Side-chain replacements in a minibinder against a Streptomyces hemerythrin-like protein

The starting design is a 67-residue minibinder that lays its first and third helices against a helical face of its target, a hemerythrin-like domain-containing protein from Streptomyces.

Starting design: MSSENLTPSELFEAYLAFRRRVFATFRNGGSEEGIRELLREIEANPPLRKYADAVLEAAYLSYESSR

Target: MSHTMHQSDLTWELKRDHRTIQALLDRICSAGASLDQEQCVRHAADELERHAVAERRFLLPVVRCEMRDGDVLAGRLEAEYPDVLGALDGAAASAALRDTAVEGRIQGLTAAFDRHVRLCEREVFPRVCRICSEAELARLGAEFHRHAHRHHADIA

Predicted starting complex, target first:
């Protein structure tokens, strides 16, 4: 406990992604029309895409297979990802064109992503932690790390 | 209702795969053949149409603006 080191726990890793994306969205809101804003939007889009793939691959099978309402809950998550990521891509295009619509797009996107985070962290992750053993969460977290390294290398 | 009945899982998977191909196509120079493939994919998957313009424009501008 004195070393605050966490094993690669799937839910811990996904929370880290949420914090990273939220921080990028906050920075976009504060940057104003600039190259920094454009770069932050593109970075947030890359992180969100990687995050969505990771959730589909590692989280949603647990939700579907182990939760009574799992198909409905997983469907809610999956239905929202194209909308959130599409809004982020629209914001990236607006930022690149220095379009005045970028601010409204970012505000809507931040609200949508905050809803996703609340669903995951308040409803989904606690249930996953009750269902999965610590060893299983660590195994999924390790697979998440290997996936994240491959995904990053493929994009680069 | 579109002519394709995609579950949320199927749509999400199709969307992610499409988005990845779009960004890869423009990262690699946006060849005419590559872009034509993307347009055929949109025609074959009507539910993707809703998102296609934003994805295409974002990818184009991302790699055009890096010049």
């Amino acid at each position: 406990m004195s070393h605050t080191m966490h094993q690669s726990d799937l839910t811990w890793e996904l929370k880290r992604d949420h914090r990273t994306i939220q921080a990028l969205l906050d920075r976009i809101c504060s940057a104003g029309a600039s190259l920094d804003q454009e770069q932050c939007v593109r970075h947030a889009a890359d992180e969100l895409e990687r995050h969505a793939v990771a959730e589909r691959r590692f989280l949603l099978p647990v939700v579907r297979c182990e939760m009574r309402d799992g198909d409905v809950l997983a469907g809610r998550l999956e239905a929202e990802y194209p909308d959130v990521l599409g809004a982020l891509d629209g914001a990236a295009a607006s930022a690149a064109l220095r379009d005045t619509a970028v601010e409204g797009r970012i505000q809507g996107l931040t609200a949508a992503f905050d809803r996703h985070v609340r669903l995951c962290e308040r409803e989904v992750f606690p249930r996953v932690c009750r269902i999965c053993s610590e060893a299983e969460l660590a195994r999924l977290g390790a697979e998440f790390h290997r996936h994240a390294h491959r995904h990053h290398a493929d994009i680069a | 209702m579109s002519s394709e009945n995609l579950t949320p899982s199927e749509l999400f998977e199709a969307y992610l795969a499409f988005r990845r191909r779009v960004f890869a196509t423009f990262r690699n120079g946006g060849s005419e053949e590559g872009i034509r493939e993307l347009l055929r994919e949109i025609e074959a998957n009507p539910p993707l149409r809703k998102y296609a313009d934003a994805v295409l424009e974002a990818a184009y501008l991302s790699y055009e603006s890096s010049r």

On the binder's first helix, F12 and Y15 sit around target P82, while R19 and R20 pair with target D89 and E49, respectively. On its third helix, K50 and Y51 meet target D83, and L61 rests on target A93, A96 and L97. All structures here are predictions, and every effect on binding is computed from them, not measured. Each variant makes replacements in the working design, meaning the best binder so far.

1. Is the R19->I variant predicted to be the better binder? No, it is predicted to be far worse. Binder R19 lies against target L85 and forms a salt bridge with target D89, whereas the variant cannot be placed reliably. Isoleucine probably lacks the reach and charge this site needs.

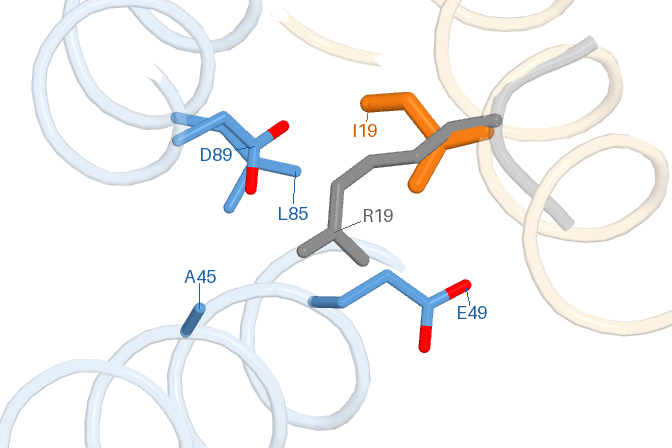
R19->I laid onto the earlier pose near target E49, L85 and D89, with the old side chain gray, the new one orange and target residues blue. Here and below, any dashes link polar atoms that lie close in one sampled model; the text follows the consensus of the predictions, so the two can differ.

2. Does Y51->I affect binding? It seems to: predicted binding weakens. Binder Y51 covers target P82 and D83 and hydrogen-bonds to the latter. With isoleucine the pose becomes uncertain, suggesting that the ring, its hydroxyl or both help seat the binder.

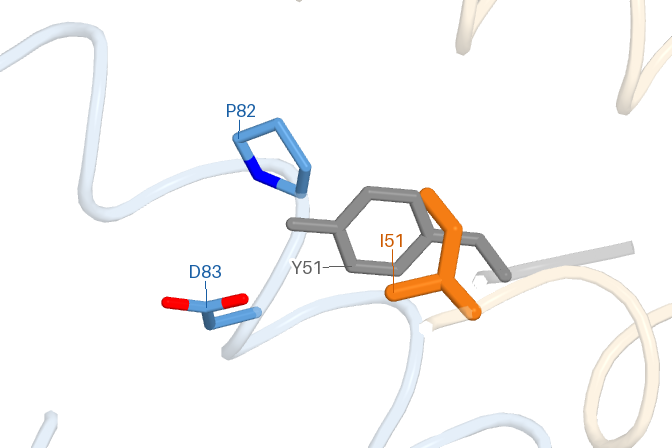
Y51->I beside target P82 and D83.

3. Can you tell whether S9->A damages the interface? Binding is predicted to hold. Alanine lacks the serine hydroxyl, but its backbone supplies a hydrogen bond to the same partner, target E78, which may explain the tolerance.

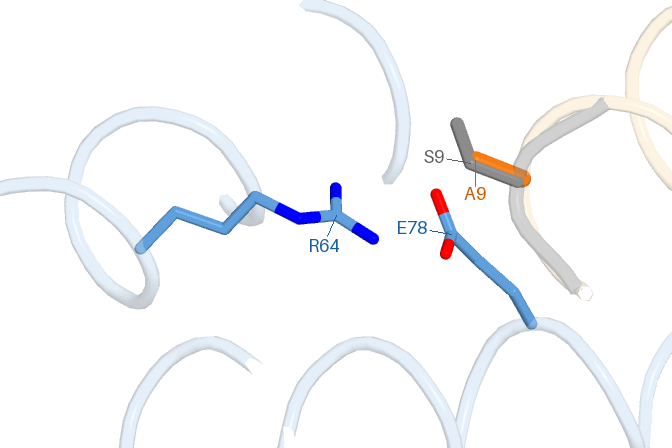
S9->A with target R64 and E78.

4. With K50->H/E57->V, would the binder hold on more firmly? No, less firmly in the model. Binder V57 still touches target A93, but H50 gives up the salt bridge to target D83, and Y51 stops packing there. Those losses plausibly outweigh new contacts on the first helix, although neither replacement is tested alone.

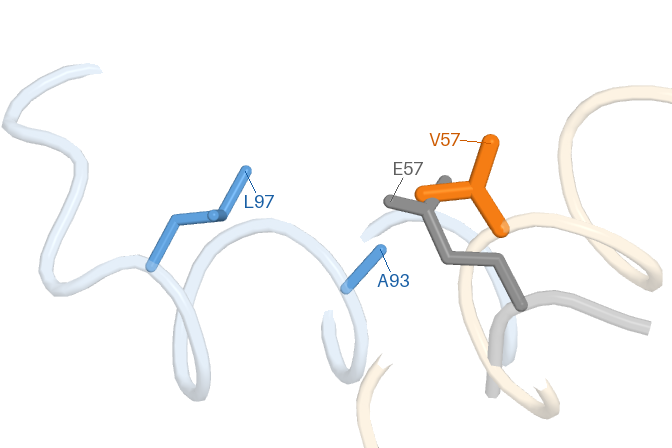
E57->V near target A93 and L97.

5. Would F12->D compromise the binder's hold? Yes, severely, the prediction says. Binder F12 nestles among target A52, R56, E78, Y81 and P82, and with aspartate no convincing complex emerges. A short, charged group is probably a poor filling for this partly nonpolar site.

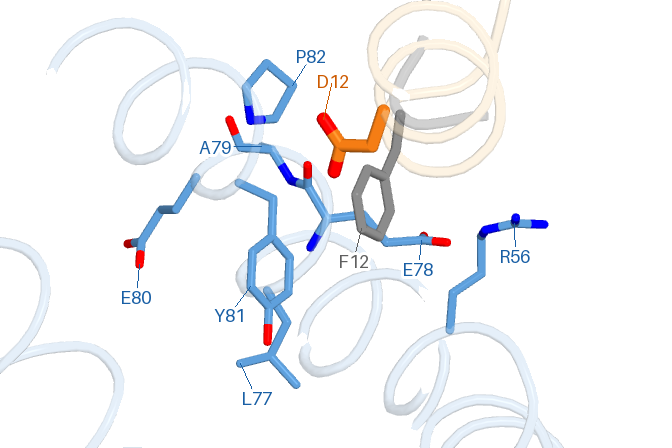
F12->D laid onto the earlier pose among target R56, E78, Y81 and P82.

6. Is S9->E/S62->D expected to bind better? No, it is expected to bind worse. Binder E9 gains a salt bridge to target R64, and D62 gains one to target R42, which serine only grazed. However, E9 also puts negative charge beside target E78, formerly a hydrogen-bond partner. Repulsion may contribute, but either replacement could be responsible.

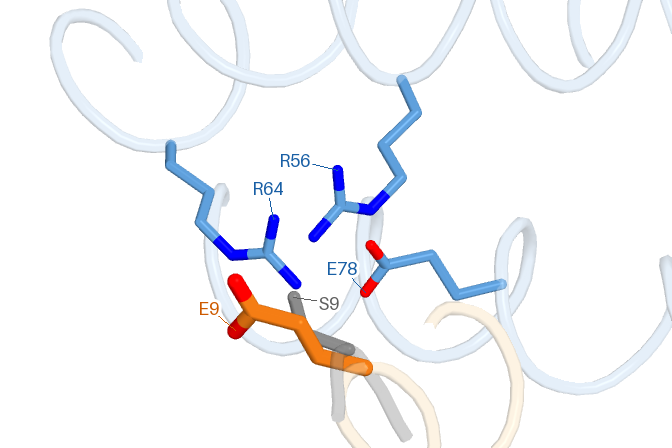
S9->E with target R56, R64 and E78.

7. Tell me, does Y15->F change how the binder binds? It seems to: predicted binding improves, and this becomes the working design. The ring stays on target P82 and L85, its hydrogen bond to the backbone of target G86 disappears, and binder P8 now touches target A79. Perhaps the hydroxyl costs more to bury than its bond repays.

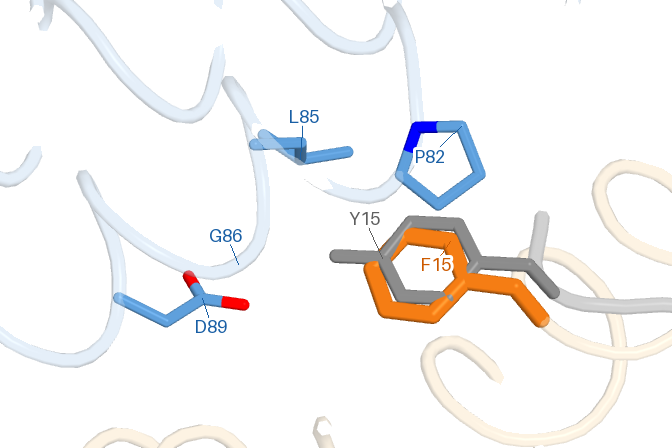
Y15->F against target P82, L85, G86 and D89.

8. Does F12->N/Y51->E harm the interface? Yes, modelled binding suffers greatly. Both binder rings had rested on target P82, and without them no dependable pose is found. This fits the earlier losses at these positions, though it cannot divide the blame.

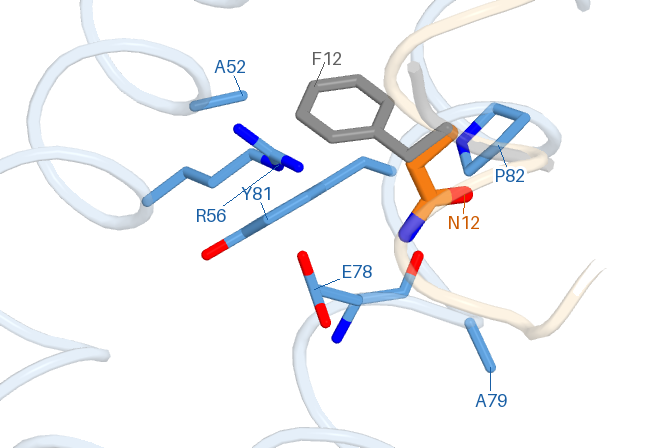
F12->N laid onto the earlier pose near target A52, R56, Y81 and P82.

9. Would E13->D/E64->A give a firmer grip? Yes, a firmer one is predicted, and both replacements join the working design. Binder D13 keeps the salt bridge to target R56 but not the packing, position 64 has no lasting contact before or after, and binder L16 leaves target V53. These contacts do not explain the gain.

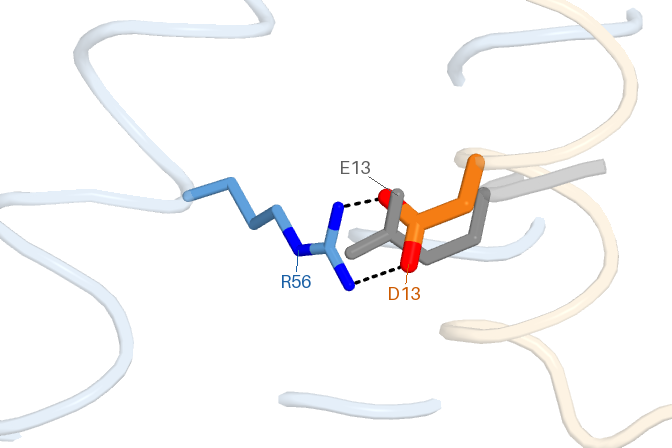
E13->D beside target R56.

10. Is L61->F likely to loosen the hold? Probably not; the computed hold stays about the same. Phenylalanine covers target A93, A96 and L97 as leucine does, while binder E57 slips off target A93. The working design keeps L61.

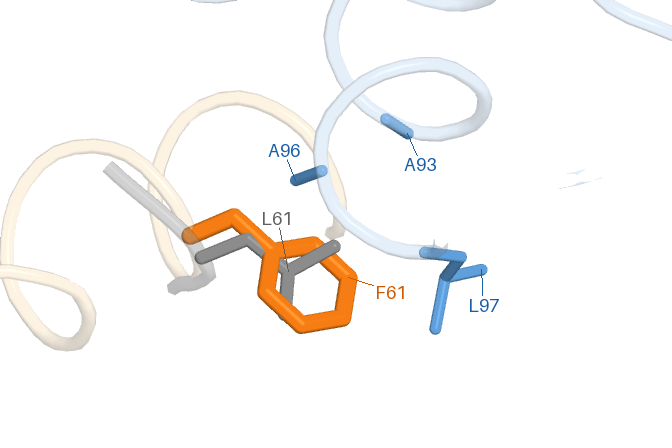
L61->F over target A93, A96 and L97.

11. Is S62->K predicted to make a better binder? Yes, the prediction improves, and K62 is carried forward. Where serine only brushed target R42, lysine lies against it. The backbone of binder A58 also gains a hydrogen bond to that arginine, and binder R19 packs against target L85. Both K62 and its partner are positive, so the benefit may come from lysine's long hydrocarbon stem and the accompanying contacts.

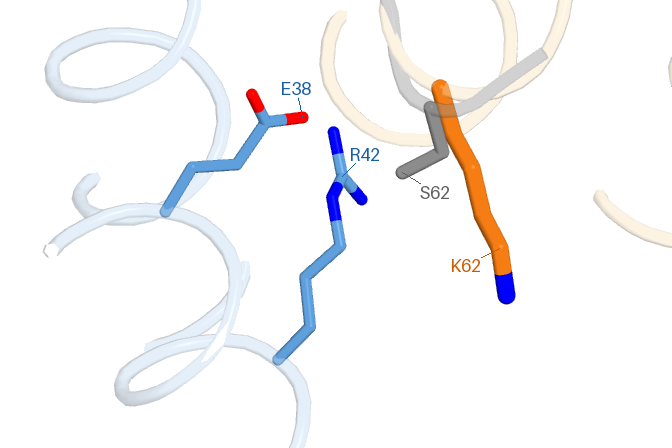
S62->K near target E38 and R42.

12. Does E4->D make any difference to binding? It doesn't appear to in the model. This binder position lies in a loop, where neither acid keeps up contact with the target.

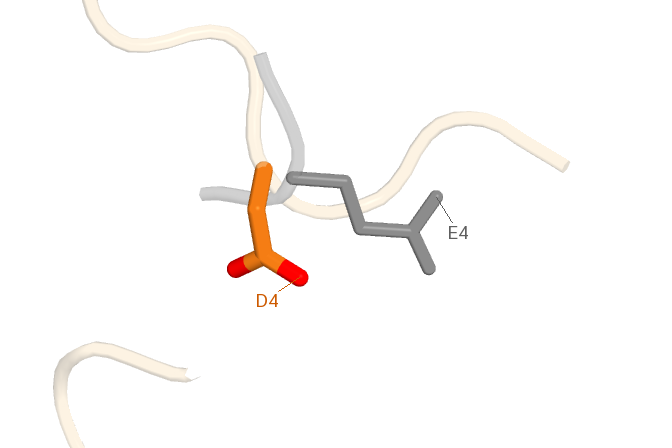
E4->D, with no target residue close enough to draw.

13. Can you say whether A58->M damages the interface? Yes, binding is expected to suffer. Methionine retains contact with target D89 and reaches target A92, but the backbone hydrogen bond to target R42 goes. Although extra packing appears elsewhere, the bulkier side chain may disturb how the third helix sits.

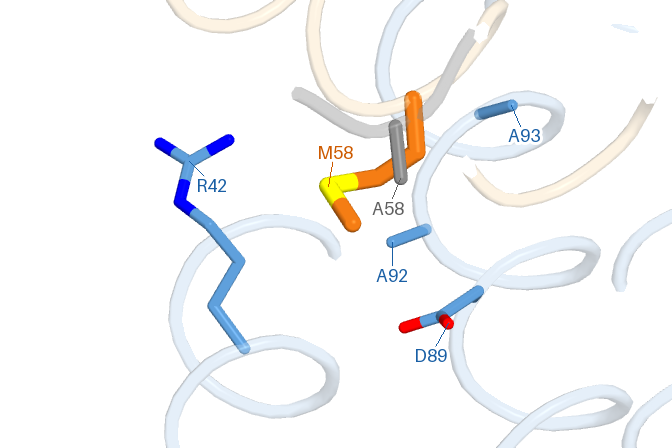
A58->M among target R42, D89, A92 and A93.

14. Given E57->T, would the binder hold more firmly? No, about as firmly as before, by prediction. Threonine touches target A93 just as glutamate does, so the charge seems dispensable here.

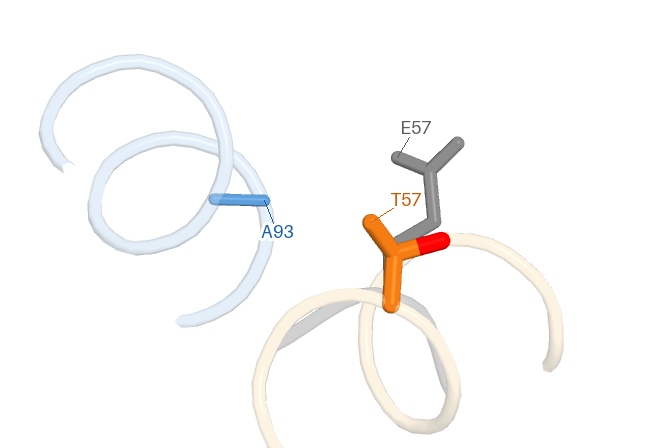
E57->T beside target A93.

15. Would F12->I weaken the hold? That is unlikely; the predicted hold is comparable. Isoleucine keeps target R56, Y81 and P82 and trades target A52 for E78, while some neighbouring contacts shift. Set against aspartate, this suggests that nonpolar bulk matters more than an aromatic ring. The working design retains F12.

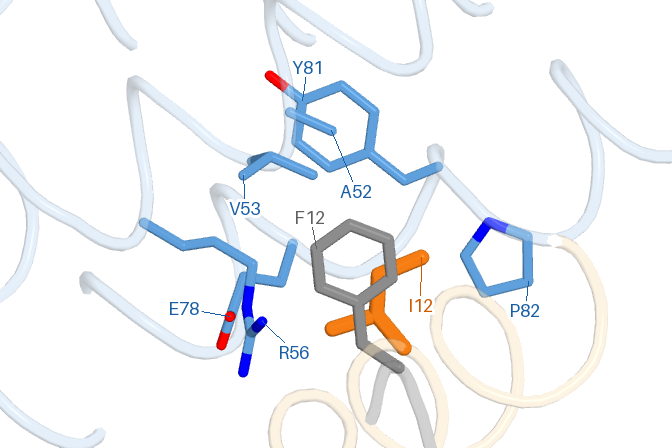
F12->I among target A52, R56, E78, Y81 and P82.

16. Is the R20->K variant the better binder? No, it is predicted to be comparable. Lysine loses the salt bridge to target E49, while binder L11 and F12 pick up target P82 and E78, respectively. Either the bridge matters little or the new packing compensates.

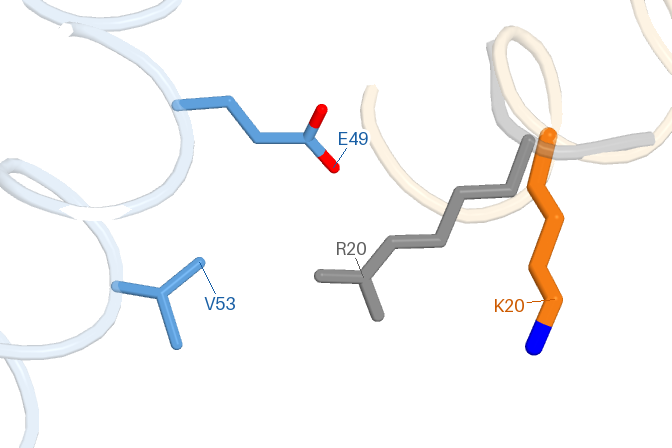
R20->K near target E49 and V53.

17. Tell me, does K62->D affect binding? It seems to: computed binding weakens. Aspartate still touches target R42 and even adds a salt bridge, yet binder A58 loses its hydrogen bond to that arginine and binder R19 leaves target L85. The arrangement that comes with lysine appears to be worth more than matching charges.

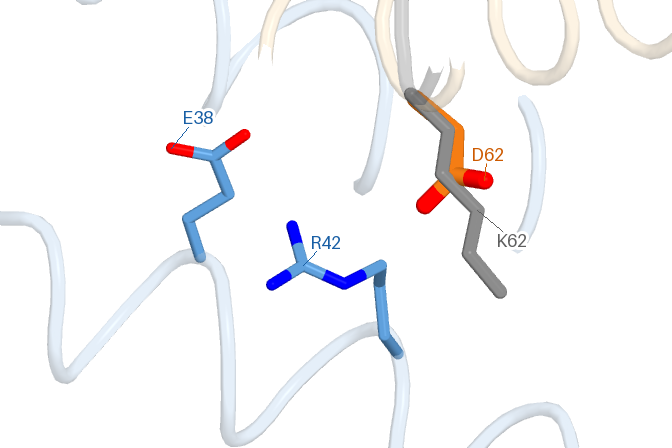
K62->D near target E38 and R42.

18. Does L61->W hurt the interface? No, binding is predicted to hold. Tryptophan sits on target A93, A96 and L97, like leucine and phenylalanine. This nonpolar patch seems to accept extra bulk without rewarding it.

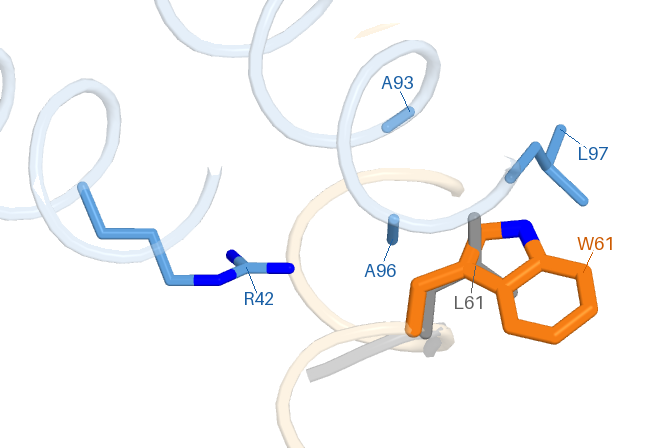
L61->W with target R42, A93, A96 and L97.

19. Would E43->D/A44->E make the binder grip more firmly? No, the modelled grip is much as before. Both positions lie on the binder's second helix and make no persistent target contact in either form.

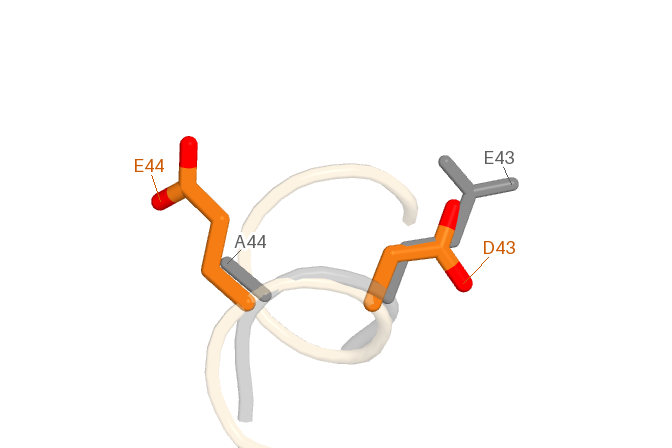
E43->D/A44->E, with no target residue close enough to draw.

The best design overall is variant 11, which carries Y15->F/E13->D/E64->A/S62->K and is predicted to bind far better than the start, with a confidently modelled interface.

Final design: MSSENLTPSELFDAFLAFRRRVFATFRNGGSEEGIRELLREIEANPPLRKYADAVLEAAYLKYASSR

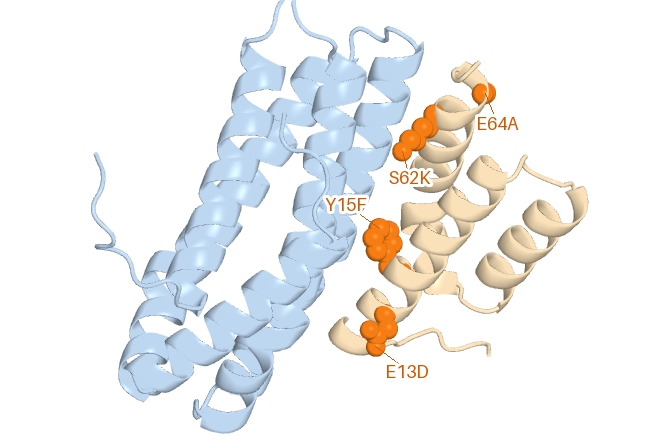
The whole final complex, with the target pale blue, the binder pale orange and side chains that differ from the start as orange spheres.

What, then, does this target want from a binder? The predictions favor nonpolar side chains around target P82 and L85: phenylalanine or isoleucine at binder position 12, and phenylalanine over tyrosine at 15. Around that core they favor binder R19 reaching target E49 and D89, and binder Y51, probably with K50, meeting target D83. Binder D13 pairs with target R56, though its benefit is seen only together with binder A64.

Along the binder's third helix, the predictions favor a small residue at 58, a sizeable nonpolar one at 61, and lysine at 62 against target R42. Binder positions 4, 43 and 44 tolerate the changes tried, as do alanine at 9, lysine at 20 and threonine at 57. The predictions argue against aspartate at 12 or 62, isoleucine at 19 or 51, methionine at 58, and possibly an acid beside target E78. On this surface, an added salt bridge is no guarantee of better predicted binding, so judge each by what happens to the contacts around it.